A helical minibinder for a Lachnoclostridium HEAT repeat protein

A surface that mixes flexible, charged side chains with an aromatic ring poses a chemical problem: a binder must repay the cost of taking polar groups out of water while also fitting a nonpolar shape. The site considered here, on a HEAT repeat domain-containing protein from Lachnoclostridium, is such a surface. All structures and binding outcomes below are computed predictions, untested by experiment.

The target sequence is MKVQRKEGLSMFGIGGSTEEKMQHLVRKKQWEKLRGKYLYSDANTRICLAKACGDSKSDESVNLLLAILEGNEEEVQIAALSALGKVGTDHVTSTLHLLLEKVPSENSKLRDAVLNSLNQIRNR

The starting binder, of 84 residues, is HLTPEEKEEILRILKDAFDALQAVTRQYVKESDPIEDEQDAIIEAGSPDAEEAARIDAEITAVESKMAQRLTALQRAINAVSDQ

Initially, the binder's first helix places F18, L21, Q22 and T25 against Y40 in a target loop, and Y28 and V29 against target K37. Further along, binder D33, E36 and D37 pair with target lysines. From the second helix, E64 reaches target K33 and Q75 reaches target Y40. Each design is made from the current lead, beginning with this one, and its edits are kept only if the prediction improves.

The binder bearing L21I is predicted to underperform the current lead by a wide margin. Binder L21 rests against target Y40, whereas the variant cannot be placed reliably. Isoleucine is similarly hydrophobic but branches nearer the backbone, which may spoil the fit or destabilize the helix.

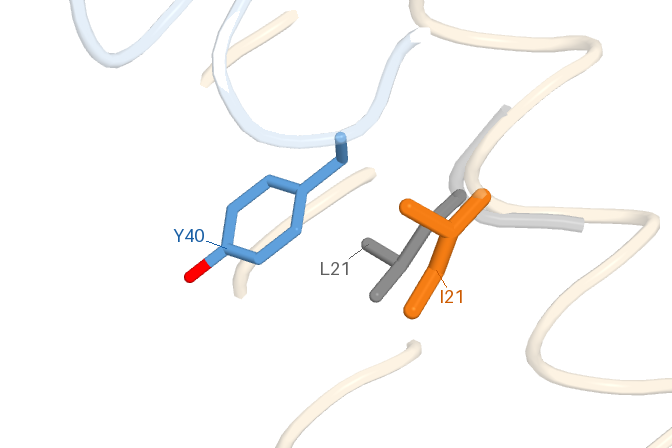
L21I beside target Y40, with the old side chain gray, the new one orange and the target blue. Dashes in these pictures mark polar contacts in a single prediction; the text goes by what most predictions agree on, which may be fewer bonds.

For F18L, L21F and E52Y together, predicted binding is greatly weakened, and no dependable complex emerges. Binder F18 and L21 both lie against target Y40, so exchanging their shapes may disrupt that packing. E52 has no persistent target contact, but its edit cannot be excluded as a cause.

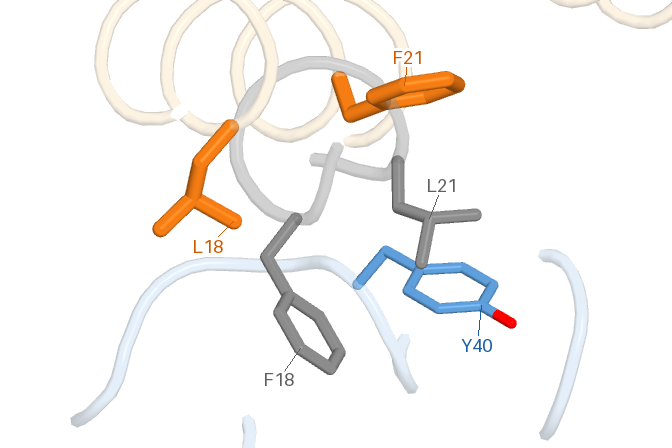
L21F and F18L beside target Y40.

The modelled interaction with the T25N, V29A and E38R variant suffers badly, leaving its position uncertain. In the current lead, T25 touches target K37, Y40 and S41, V29 touches K37, and E38 has no steady partner. Lost nonpolar packing along the lysine is one possible explanation.

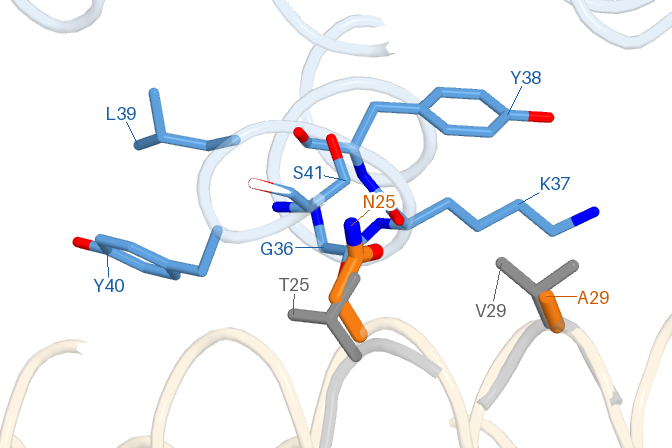
T25N and V29A, overlaid on the earlier pose, near target K37, Y40 and S41.

The Q75E variant is expected to bind better and becomes the current lead. Glutamate keeps the hydrogen bond to target Y40, packs against that residue and adds a salt bridge to target R35. Adding a complementary charge with little change in shape probably explains the gain, although binder Q22 loses its hydrogen bond to the target S41 backbone.

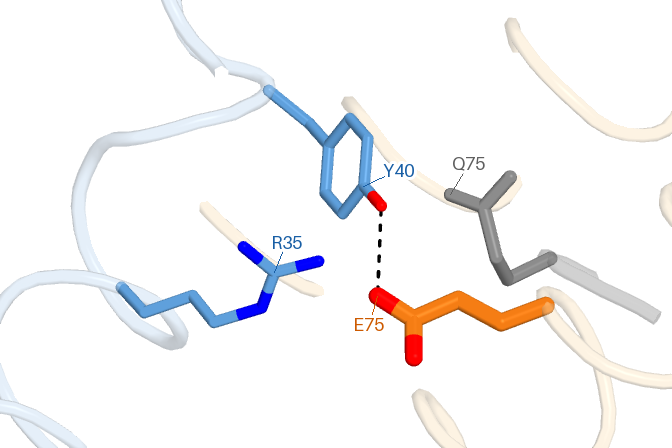
Q75E with target R35 and Y40.

The design carrying Y28F and L71K falls far below the current lead in the prediction, with no credible placement. Binder Y28 lies over target G36 and K37, and L71 also meets G36. Either losing the hydroxyl or bringing a positive charge toward the target's lysines could be responsible.

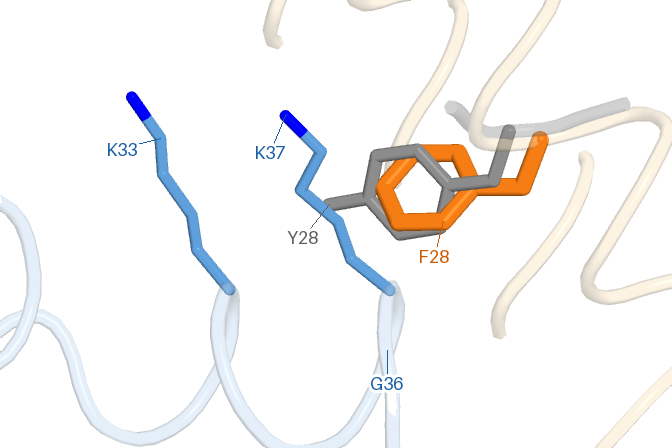
Y28F near target K33, G36 and K37.

With E64Q and S82E, computed binding is essentially unchanged, and neither edit is kept. Binder Q64 still leans on target K33 without the salt bridge, while position 82 has no lasting contact before or after. That ion pair therefore seems dispensable.

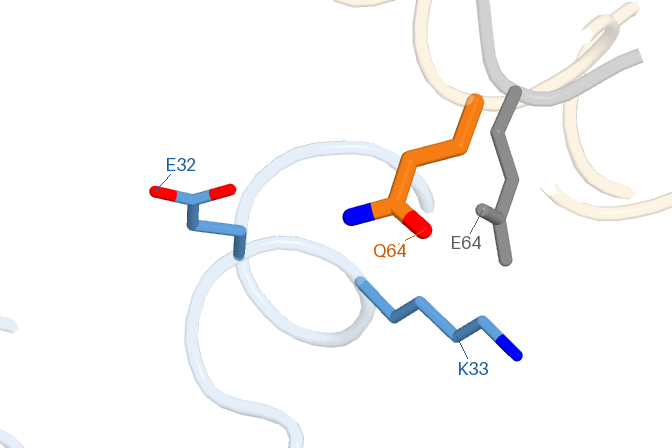
E64Q beside target E32 and K33.

The predicted interaction suffers heavily under D37Q, D40G and E75L, and no binding geometry is well supported. These edits remove the acids that pair with target K21 and R35, along with the side chain touching target F12 and I14. Glycine may also loosen the helix, but these effects cannot be separated.

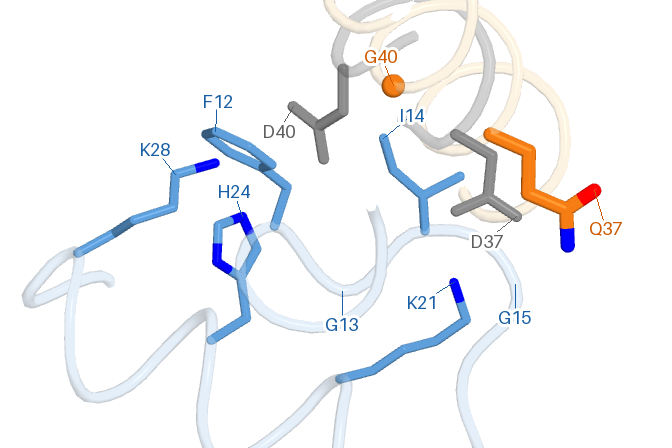
D37Q and D40G, overlaid on the earlier pose, near target F12, I14 and K21.

The L21N and D37S variant is expected to bind far worse and has no reliable docked position. Asparagine puts a polar amide where leucine meets target Y40, and serine cannot replace the salt bridge to target K21. Either loss could matter.

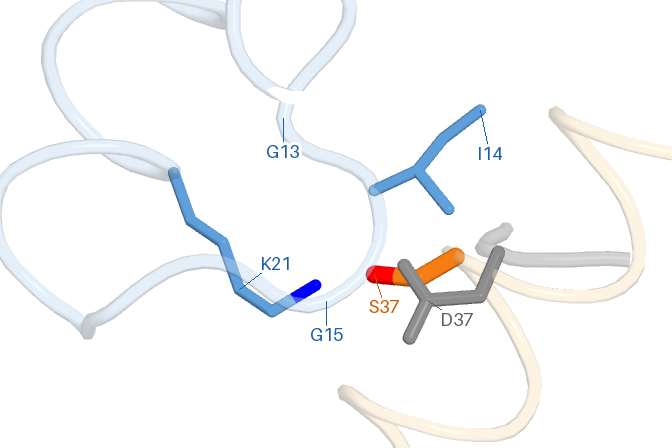
D37S, overlaid on the earlier pose, near target I14 and K21.

The binder bearing Y28F, E36I and L71M is predicted to trail the current lead severely, its placement unresolved. Isoleucine removes the charge through which binder E36 engages target K33 and K37, a plausible cost. However, both residues covering target G36 change too, and Y28F also appears in an earlier loss.

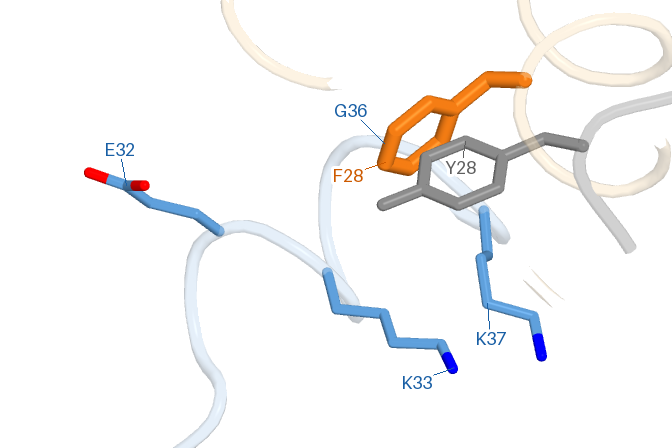
Y28F with target E32, K33, G36 and K37.

For E64R alone, computed binding weakens. The salt bridge to target K33 gives way to neighbouring positive charges, and binder D40 loses contact with target F12. Since neutral glutamine is tolerated here, repulsion is a likelier cause than the missing ion pair.

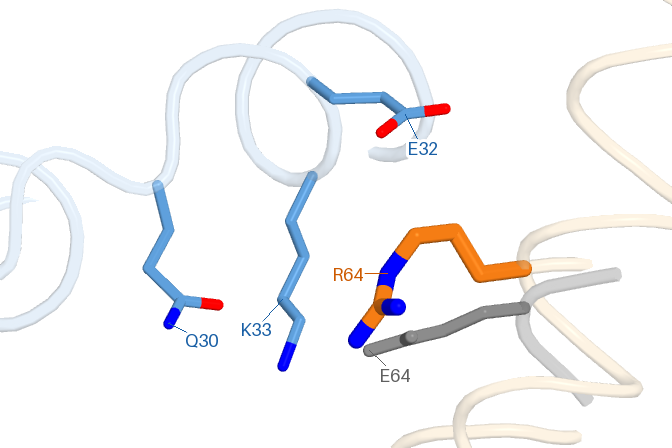
E64R near target Q30, E32 and K33.

The modelled interaction benefits from Y28W and D40L, and both enter the current lead. Tryptophan covers target G36 and K37 as tyrosine does, perhaps more fully. Binder L40 gives up the aspartate's contacts with target F12 and I14 and only grazes H24, while binder L71 now meets target Y40 instead of G36. These contacts do not clearly explain the gain.

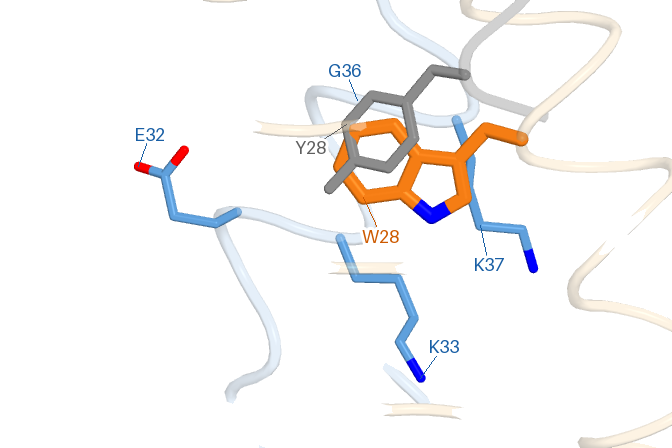
Y28W near target K33, G36 and K37.

The E52N, E64M and L71F variant is expected to bind much worse. In a shifted pose, binder M64 touches target K33 without a salt bridge, F71 reaches target G36 as well as Y40, and N52 remains unengaged. Binder F18 gains contact with Y40 as T25 loses it. The bulkier ring at 71 may displace the binder, though no design isolates it.

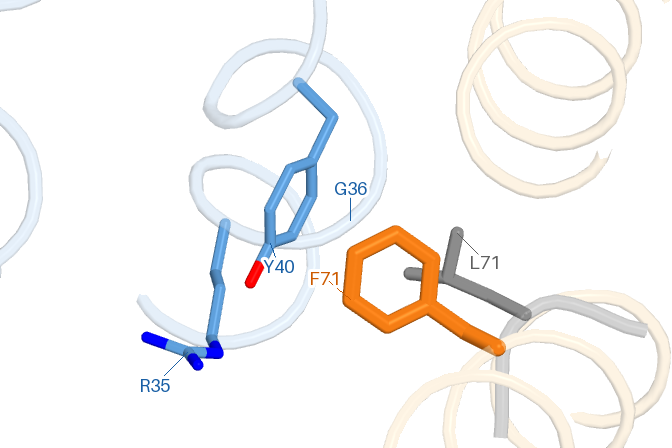
L71F with target R35, G36 and Y40.

The design bearing D33Y, E64L and L71F underperforms the current lead in the prediction. It adopts a different pose, with binder Y33 against target K37, L64 against G36 and F71 against Y40. The replaced acids' salt bridges to target K21, K33 and K37 are gone, and packing apparently does not compensate.

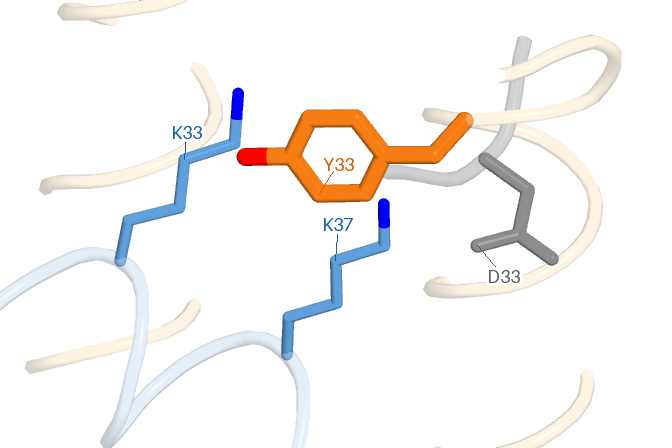
D33Y near target K33 and K37, with the old binder overlaid on the new pose.

With I35N, E64K and L71K, predicted binding weakens sharply and no trustworthy arrangement is found. Lysine at 64 may repel target K33, as arginine appears to, while lysine at 71 puts a charge where leucine meets target Y40. Binder I35 has no regular target contact to lose.

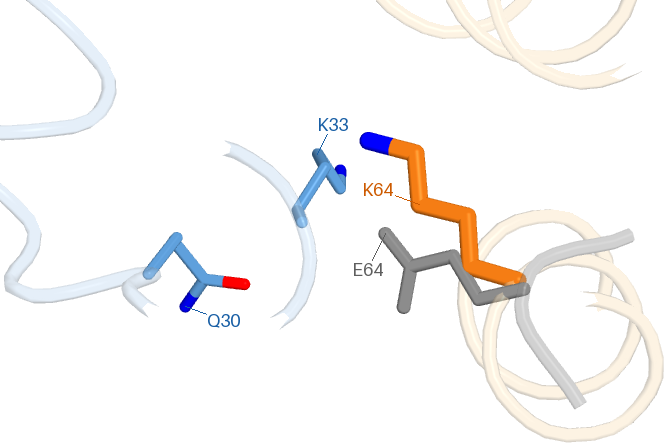
E64K, overlaid on the earlier pose, near target Q30 and K33.

The computed interaction benefits from L40E, E64Q and S82E, which all pass into the current lead. Where leucine only brushes target H24, E40 hydrogen bonds to it, touches target I14 and pairs with K28. Binder Q64 trades the salt bridge with target K33 for a hydrogen bond to E32, and binder E82 stays unengaged. The earlier neutrality of E64Q with S82E points toward L40E, although the surrounding sequence now differs.

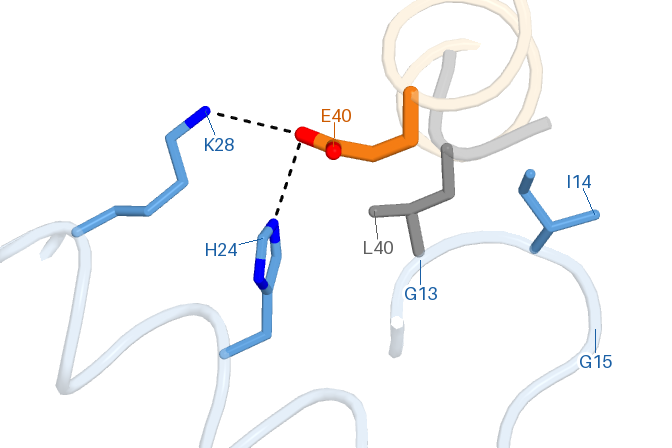
L40E with target I14, H24 and K28.

The T25H, W28Y and E75Q variant is expected to bind better, and its edits are kept. Binder H25 retains threonine's hydrogen bond to the target G36 backbone, but not its contacts with K37 and Y40. The restored Y28 has no steady partner, and Q75 loses the bridge to target R35, merely skimming Y40 and the E70–N72 stretch. Meanwhile the pose shifts: binder L21 leaves target Y40 as F18 meets it, binder D57 pairs with target K33, and T61 touches target E32. This rearrangement may outweigh the local losses, but no single edit can be credited.

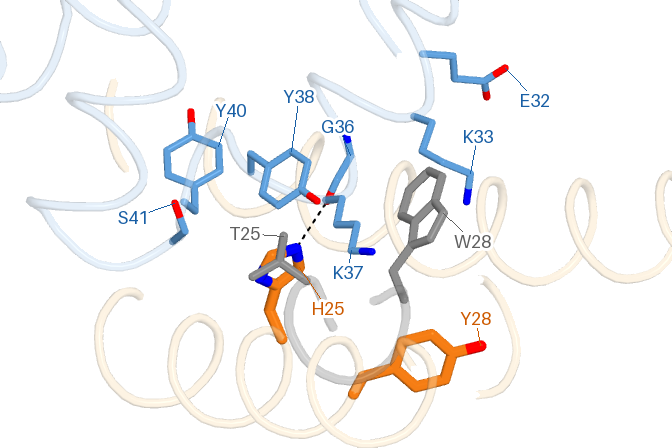
T25H and W28Y near target G36, K37 and Y40.

This design is the best overall, with a confidently modelled interface and predicted binding far better than the start. It carries T25H, D40E, E64Q and S82E, and its sequence is HLTPEEKEEILRILKDAFDALQAVHRQYVKESDPIEDEQEAIIEAGSPDAEEAARIDAEITAVQSKMAQRLTALQRAINAVEDQ

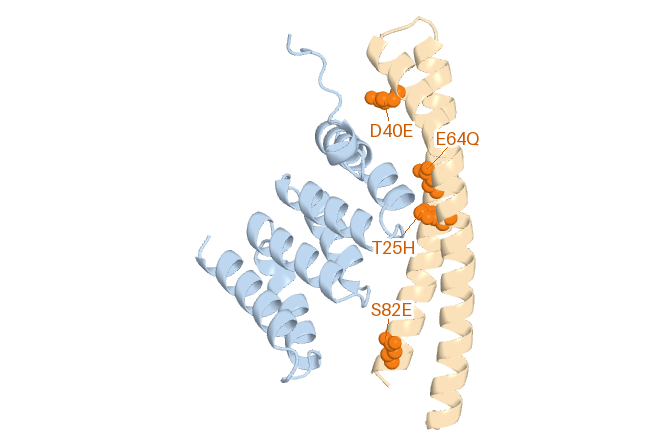
The final complex, with the target pale blue, the binder pale orange and side chains that differ from the start as orange spheres.

The predictions favor a binder that offers acids to the target's lysines and close packing to its Y40. In the final model, binder D33, E36, D37 and D57 engage target K21, K33 and K37, while glutamates at 40 and 44 hydrogen bond to target H24. Binder F18, A68, L71 and T72 give Y40 a largely nonpolar surround, and Q22 and H25 hydrogen bond to the nearby target backbone. Binder R76, N79 and D83 extend the polar interface to target E70, N72 and K102. Preferences at 28 and 75 appear to depend on the pose. The predictions favor keeping leucine at 21 and glutamate or glutamine at 64, and disfavor a positive charge facing target K33. Less certainly, because the edits come in groups, they also disfavor replacing L71 or removing the acids at 33, 36 and 37.